The antibody covered a surface of a bacterial BrnT family toxin formed by two neighbouring stretches of chain: a hydrophobic, tyrosine-rich loop between strands, and a lysine-bearing segment running into a helix.

Target sequence: MNKLEFTWDSQKAESNIQKHGISFEEAKSAFIDDNARLIYDPDHSQDEDRFILLGISVYYRLLVVCHCYRENDAIIRIISARKANKLEHKQYQEFL

Starting antibody Fv: VH: QVQLQQSGPRLVRPSQTLSLTCAISGDSVSKRRVSWSWIRQSPSRGLEWLGRTFYNNEWYNDYAVSVKSRITVNPDTSRNQFTLQLNSVTPEDTALYYCARREMDPKVGYWEPFEYWGQGTLVTVSS VL: QSALTQPASVSGSPGQSITISCTGTSSNLGDYSFVNWYQQHPDKAPKVLLYEDDKRPSGVSSRFSGSKSGNTASLTISGLQAEDQADYHCSSEDDNGLAVFGGGTKLTVL

Backbone model:
Amino acid sequence: MNKLEFTWDSQKAESNIQKHGISFEEAKSAFIDDNARLIYDPDHSQDEDRFILLGISVYYRLLVVCHCYRENDAIIRIISARKANKLEHKQYQEFL
Amino acid sequence: QVQLQQSGPRLVRPSQTLSLTCAISGDSVSKRRVSWSWIRQSPSRGLEWLGRTFYNNEWYNDYAVSVKSRITVNPDTSRNQFTLQLNSVTPEDTALYYCARREMDPKVGYWEPFEYWGQGTLVTVSS
Amino acid sequence: QSALTQPASVSGSPGQSITISCTGTSSNLGDYSFVNWYQQHPDKAPKVLLYEDDKRPSGVSSRFSGSKSGNTASLTISGLQAEDQADYHCSSEDDNGLAVFGGGTKLTVL
């Protein structure tokens, strides 16, 4: 029974709350959304592959969670998280 | 059909606790993707959202910063209702109080507007 | 201080068009939040008029339309009628995703 494991930089997590109002603990919960969309982010993938998760958190809001994978895809590193904008809400709807 | 029926006293003395109840019919207070809010209205401040409760495997609460130190919103699953408690009231808390329901639309990931409202309770805070 | 700014009052004559503005910030009104509009007649609870910036619920007249540009949303009522005399409230979400309201606009039909 493998659980997804998460890691993040604590200073980035604090900054993300101040900047976006989203904790990385909430962002982690968006990965449980069975309807979440995973998008490769080539524009930010120069040093390591980065991805965008578009998923609904436990607080019932749609988040955009920038992340990467570590340790042979066993660990998700959360880099940033914010509320989705209107276009991203439409993208989420179109995949349902 | 969802209906919200409010009850509670209409006069509260300063420094006391304002307590209101919103009874729910046609829906469950623990229904997923639904939140239960208290909203008040006064001539000088208009509509003011105060706080909510909702269930998603656990109970969650959110409160407006202006009242966060004094407010509690509690669900009661056995009576299918939710309550407002606002401590240490002053005359500035005099307002028409509404309970309201909104649902999160999973297709778009947004909260829908408040479609269902209670009948309103005018609470006067006065000595 | 309301998080969203509306004019306190507007007036118009029957048959004319009027517009009610609702101004916020980029975080509570711009690209991140939908605006909802409520109509409220005296002694009644607010009723949904528009949602998702410009969508009408079933039963709401096409005389009511919405738009948003930058950080300002607008409600337009065309073909103004006496029964349109009411209070109008805009609503969106703040930085934390919590509901916020404008101060309300009283519409008088002359």

Variants were ranked in successive rounds, each against the best so far, termed the working design. All structures and binding outcomes were computational predictions, and none came from an assay. Antibody residues are marked HC (heavy chain) or LC (light chain) and numbered sequentially along each chain.

## Round 1: HC 60, 106 and 111

HC tyrosine 60 was mutated to methionine, proline 106 to tyrosine and tryptophan 111 to serine. HC Tyr60 had rested against target Val58 and Tyr59, while HC Pro106 grazed target Ile56, Tyr92 and Leu96. HC Trp111 had packed against target Tyr60 and hydrogen-bonded to its backbone.

With these mutations applied, predicted binding was greatly reduced. No reliable structure emerged; losing the tryptophan's ring and hydrogen bond was a plausible but unisolated cause.

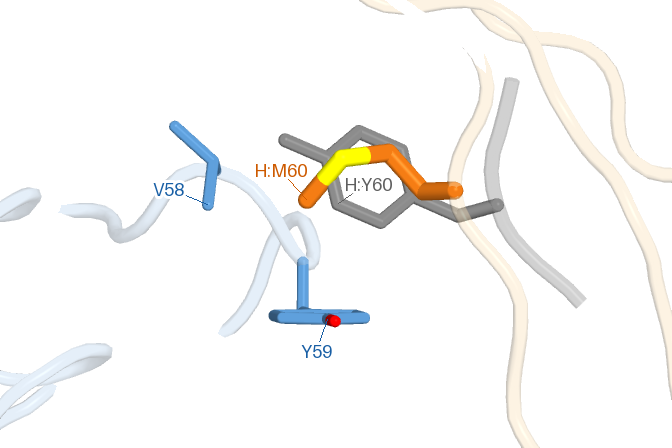
HC tyrosine 60 to methionine, with the old side chain gray, the new one orange, and target Val58 and Tyr59 blue. Each close-up shows one of several predicted models, with close polar atoms joined by dashes; some don't hold up in repeat predictions, and the text doesn't count them.

## Round 2: HC 106

HC proline 106, in CDR-H3 at the fringe of target Ile56, Tyr92 and Leu96, was mutated to lysine. According to the prediction, this variant bound worse than the working design. It could not be placed confidently, so contacts offered no explanation, although proline may have helped shape the loop in this sequence context.

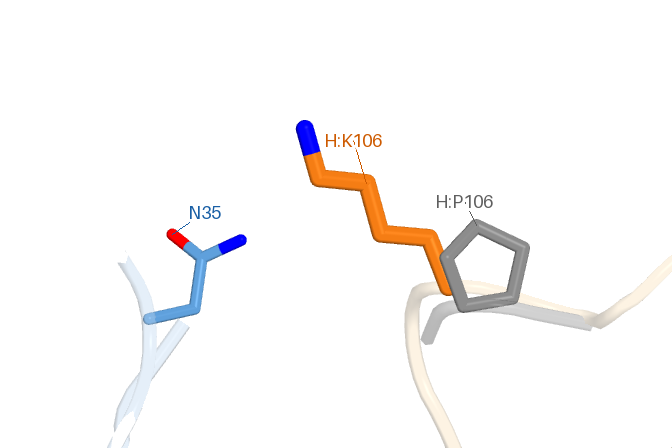
HC proline 106 to lysine, with target Asn35.

## Round 3: HC 54 and 109, LC 96

This round combined HC phenylalanine 54 to glutamate, HC glycine 109 to glutamate and LC asparagine 96 to tyrosine. On the target, the phenylalanine had covered Tyr59 and Tyr60, the glycine had brushed Ile56, Leu62 and His89, and the asparagine had made a backbone hydrogen bond to Arg61.

Scoring the combination suggested much poorer binding. Its geometry was uncertain, but placing carboxylates against largely hydrophobic surface was probably costly.

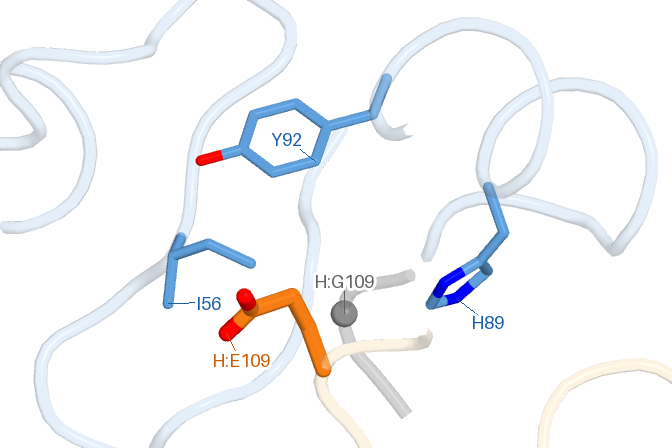
HC glycine 109 to glutamate, with target Ile56, His89 and Tyr92.

## Round 4: HC 56

HC asparagine 56, in CDR-H2, was mutated to tryptophan. It had hydrogen-bonded to the backbone of target Val58 and to target Tyr60, against which it also packed. With tryptophan in place, modelled binding fell sharply. No dependable complex was obtained, but a bulky indole was unlikely to reproduce the small amide's hydrogen bonds.

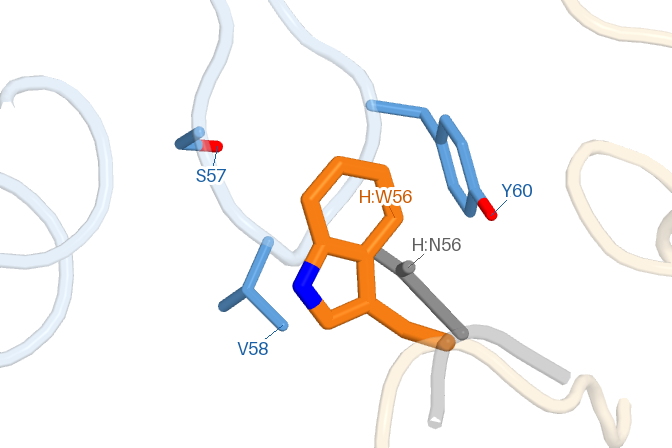
HC asparagine 56 to tryptophan, with target Ser57, Val58 and Tyr60.

## Round 5: LC 96

LC asparagine 96, in CDR-L3, whose backbone hydrogen-bonded to target Arg61, was mutated to aspartate. The variant was predicted to bind about as well as the working design and was not retained. The bond persisted, as suited a main-chain interaction, and the added charge formed no salt bridge.

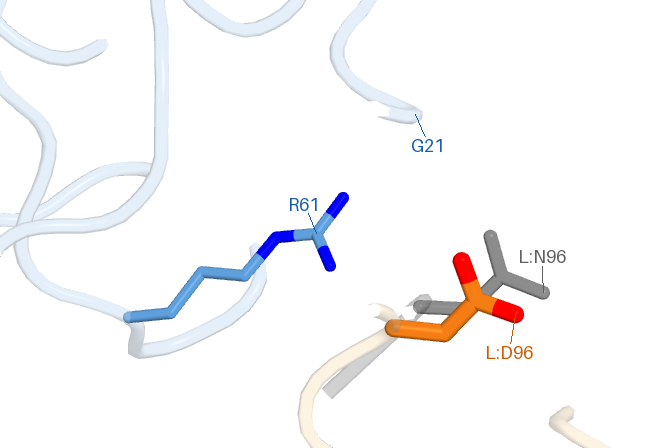
LC asparagine 96 to aspartate, with target Gly21 and Arg61.

## Round 6: HC 110

HC tyrosine 110, a CDR-H3 residue lying against His89 of the target helix, was mutated to isoleucine. Scoring suggested far better binding, and the variant became the working design.

Isoleucine kept the contact with target His89, which LC Phe34 now also reached. An unfavourable approach of LC Lys68 to target Lys86 disappeared, as did the contact of HC Tyr60 with target Val58. The smaller aliphatic side chain may have let the helix settle more comfortably against both antibody chains.

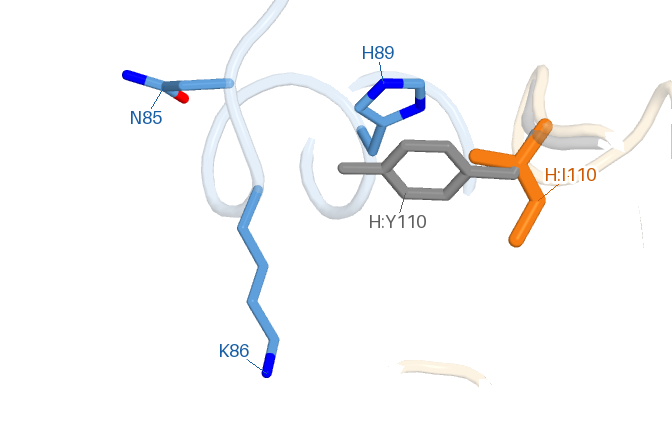
HC tyrosine 110 to isoleucine, with target Asn85, Lys86 and His89.

## Round 7: HC 54, 56 and 110

HC phenylalanine 54 was mutated to proline, asparagine 56 to arginine and isoleucine 110 back to tyrosine. The first two had held the target's Val58 to Tyr60 stretch, and the third its His89. With all three applied, predicted binding was greatly reduced. No trustworthy structure was available, but the reversion presumably surrendered the preceding gain, and the other mutations may have disrupted CDR-H2.

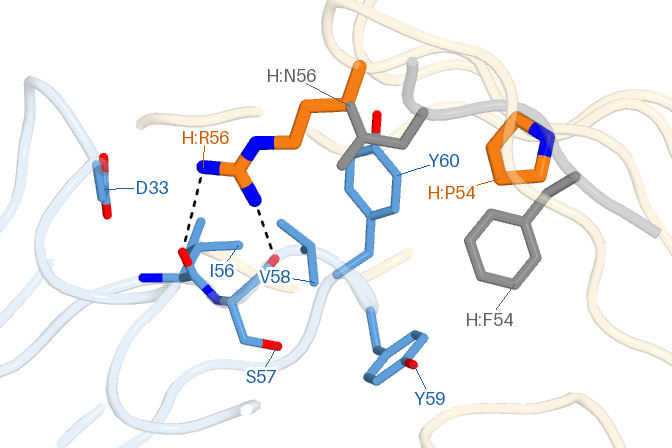
HC asparagine 56 to arginine and phenylalanine 54 to proline, with target Asp33 and Ile56 through Tyr60.

## Round 8: HC 33, 107 and 110

HC arginine 33 was mutated to tyrosine, lysine 107 to arginine and isoleucine 110 to leucine. HC Arg33 had met target Tyr60 through packing and a backbone hydrogen bond, HC Lys107 had skimmed target Tyr92, Gln93 and Leu96, and HC Ile110 had touched target His89.

According to the prediction, this variant bound much like the working design, which was kept. HC Tyr33 and Leu110 preserved their predecessors' contacts, and HC Arg107 remained peripheral. HC Tyr60 regained target Val58, while HC Asn56 lost its hydrogen bond to target Tyr60, suggesting that this bond was dispensable or compensated.

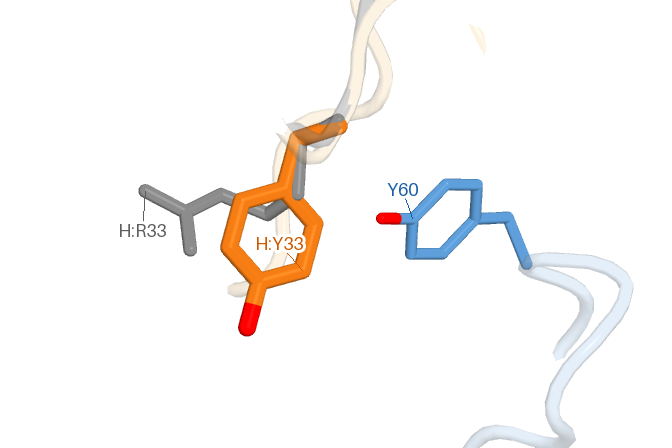
HC arginine 33 to tyrosine, with target Tyr60.

## Round 9: HC 56

HC asparagine 56, the hydrogen-bonding partner of target Val58 and Tyr60, was mutated to isoleucine. Scoring indicated much poorer binding. The binding mode was unresolved, but isoleucine is near asparagine in size and has no polar side-chain group, which pointed to lost hydrogen bonding more than to bulk.

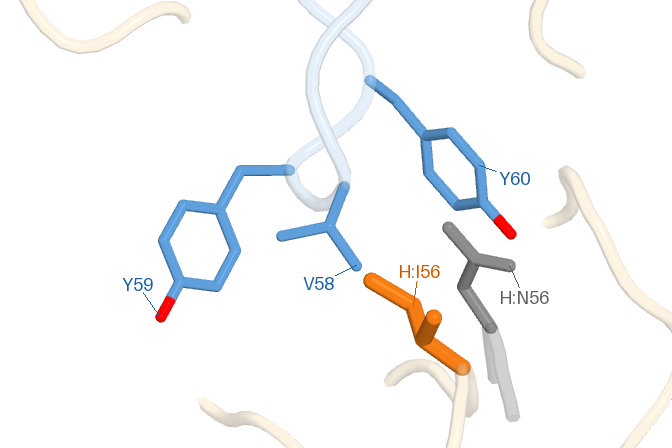
HC asparagine 56 to isoleucine, with target Val58, Tyr59 and Tyr60.

## Round 10: LC 34

LC phenylalanine 34, in CDR-L1 against target Lys86 and His89, was mutated to tryptophan. With this mutation applied, computed binding was maintained, and the working design stood. The larger ring kept both contacts, and backbone hydrogen bonds appeared from LC Ser33 to target Lys86 and from LC Asp95 to target Lys83. However, LC Lys68 again approached target Lys86, and repulsion may have offset these additions.

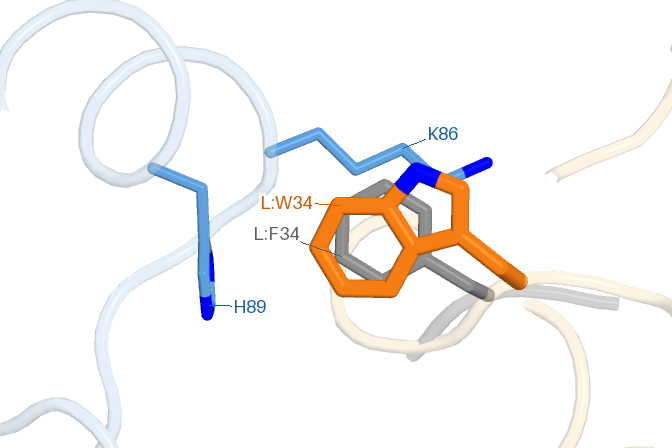
LC phenylalanine 34 to tryptophan, with target Lys86 and His89.

## Round 11: HC 33

HC arginine 33, in CDR-H1, was mutated to glutamine. It had lain against target Tyr60 and made a backbone hydrogen bond to it. The variant was predicted to bind essentially no differently and was set aside. Glutamine kept both interactions, as tyrosine had, so the positive charge appeared unnecessary.

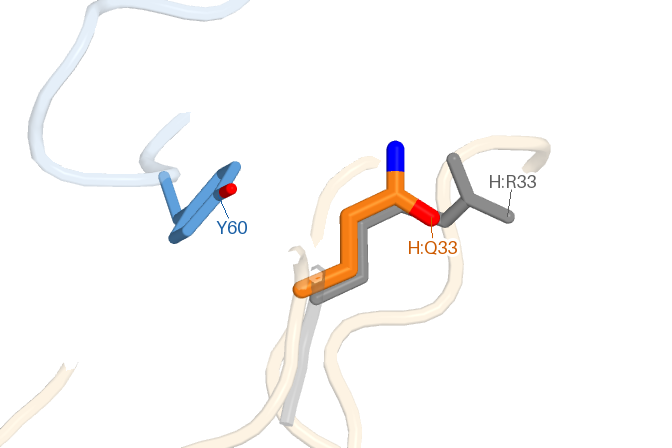
HC arginine 33 to glutamine, with target Tyr60.

## Round 12: HC 56

HC asparagine 56 was mutated to aspartate, replacing the amide that bonded to target Tyr60 and the Val58 backbone with a similarly shaped carboxylate. Scoring suggested far poorer binding. Aspartate packed against both residues and still hydrogen-bonded to target Tyr60, but the bond to the Val58 backbone was gone. Asparagine probably donated a hydrogen to that carbonyl, which a charged aspartate could not do.

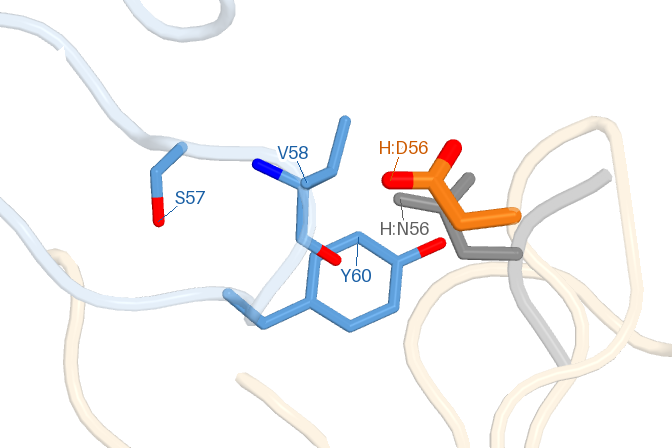
HC asparagine 56 to aspartate, with target Ser57, Val58 and Tyr60.

## Round 13: HC 56, 60 and 109

HC asparagine 56 was mutated to tyrosine, tyrosine 60 to arginine and glycine 109 to glutamine. On the target, these had respectively bonded to Val58 and Tyr60, leaned on Tyr59, and grazed Ile56, Leu62, His89 and Tyr92.

With the set applied, predicted binding dropped steeply, although contacts spread. HC Gln109 packed against target Ile56, Leu62 and Tyr92 and made a backbone hydrogen bond to His89, while HC Arg60 reached target Val58 and Tyr59. HC Tyr56 offered packing but neither of asparagine's hydrogen bonds, a loss that may have outweighed the rest.

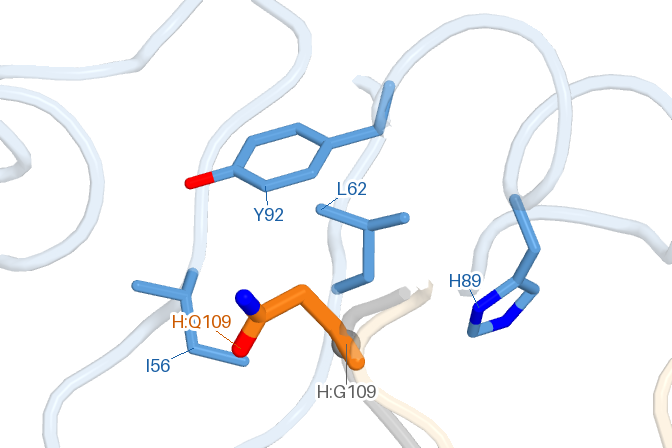
HC glycine 109 to glutamine, with target Ile56, Leu62, His89 and Tyr92.

## Round 14: HC 104

HC methionine 104, in CDR-H3 against target Ile56 and Tyr60, was mutated to phenylalanine. According to the prediction, this variant bound better than the working design, which it replaced. Its partners were unchanged, so the rigid ring probably fitted the same hydrophobic patch better than the flexible methionine had.

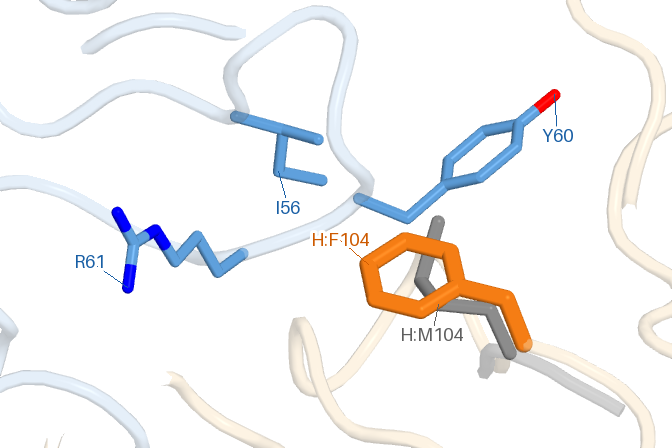
HC methionine 104 to phenylalanine, with target Ile56, Tyr60 and Arg61.

## Round 15: HC 56

HC asparagine 56, still bonded to target Tyr60 and the Val58 backbone, was mutated to arginine, this time alone. Scoring pointed to much poorer binding. Arginine packed against both residues but hydrogen-bonded to the backbone of target Ser57 instead. A donor alone thus seemed insufficient without asparagine's short reach.

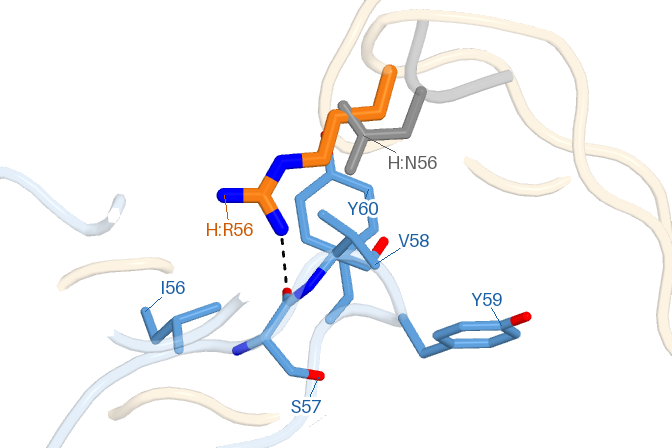
HC asparagine 56 to arginine, with target Ile56 through Tyr60.

## Round 16: HC 32 and 106, LC 97

This round combined HC arginine 32 to lysine, HC proline 106 to lysine and LC glycine 97 to aspartate. Each had made only glancing contact with the target: the arginine with Tyr60, the proline with Ile56, Tyr92 and Leu96, and the glycine with Arg61.

With these mutations applied, predicted binding was enhanced, and all were carried forward. Both lysines stayed marginal, whereas LC Asp97 packed against target Arg61 and Lys83 and formed a salt bridge with the latter. LC Asn96 lost its bond to target Arg61. Charge pairing was the likeliest source of the gain, since HC Lys106 alone had been unfavourable earlier, but the aspartate was never tested separately.

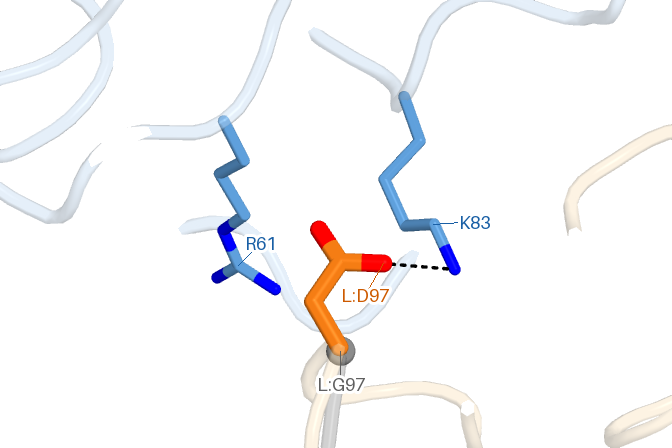
LC glycine 97 to aspartate, with target Arg61 and Lys83.

## Round 17: HC 60, 104 and 107

HC tyrosine 60 was mutated to isoleucine, phenylalanine 104 to tyrosine and lysine 107 to phenylalanine. The first had rested on target Tyr59, the second on target Ile56 and Tyr60, and the third on target Leu96.

The variant was predicted to bind worse and was not adopted. Each position kept its partners, leaving the decline largely unexplained. A hydroxyl added beside target Ile56, or the renewed approach of LC Lys68 to target Lys86, may have contributed.

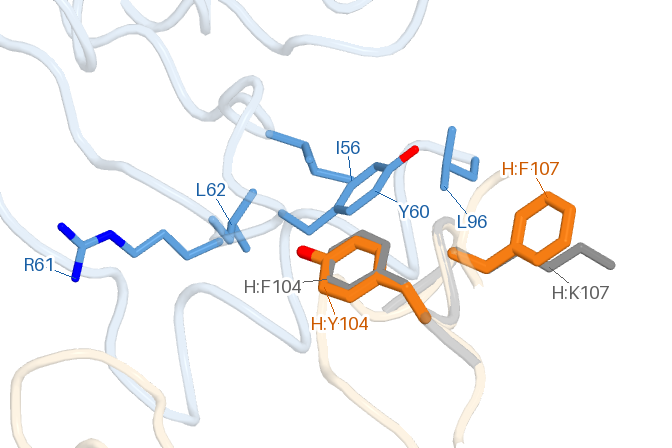
HC phenylalanine 104 to tyrosine and lysine 107 to phenylalanine, with target Ile56, Tyr60, Arg61, Leu62 and Leu96.

## What the predictions favoured

The best design was that of round 16, carrying HC Lys32, Phe104, Lys106 and Ile110 together with LC Asp97. Its interface was modelled confidently, and its predicted binding was far better than that of the start.

Final sequence: VH: QVQLQQSGPRLVRPSQTLSLTCAISGDSVSKKRVSWSWIRQSPSRGLEWLGRTFYNNEWYNDYAVSVKSRITVNPDTSRNQFTLQLNSVTPEDTALYYCARREFDKKVGIWEPFEYWGQGTLVTVSS VL: QSALTQPASVSGSPGQSITISCTGTSSNLGDYSFVNWYQQHPDKAPKVLLYEDDKRPSGVSSRFSGSKSGNTASLTISGLQAEDQADYHCSSEDDNDLAVFGGGTKLTVL

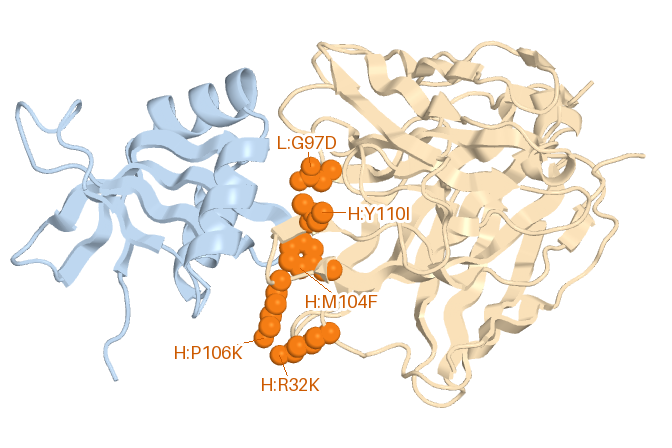
The final complex, with the target pale blue, the antibody pale orange and side chains differing from the start as orange spheres.

At the target's Val58 to Tyr60 stretch, the predictions most consistently favoured asparagine at HC 56, apparently as a short, neutral donor to the Val58 backbone. Aromatic packing surrounded it, from HC Phe54, Tyr60, Trp111 and Phe104, although only the last was tested by a single mutation. Against target His89, isoleucine at HC 110 was strongly preferred to tyrosine, and leucine appeared acceptable in combination. The target's basic residues were matched by acidic ones, with LC Asp53 pairing with target Lys86 and LC Asp97 with target Lys83.

HC 33, LC 34 and LC 96 accepted the single mutations tried without predicted benefit. The predictions argued against replacing HC Asn56 and, less directly, against exchanging the central aromatics for small or charged residues or bringing positive charge near target Lys86. Added packing never made up for losing the hydrogen bond to the target's Val58 backbone.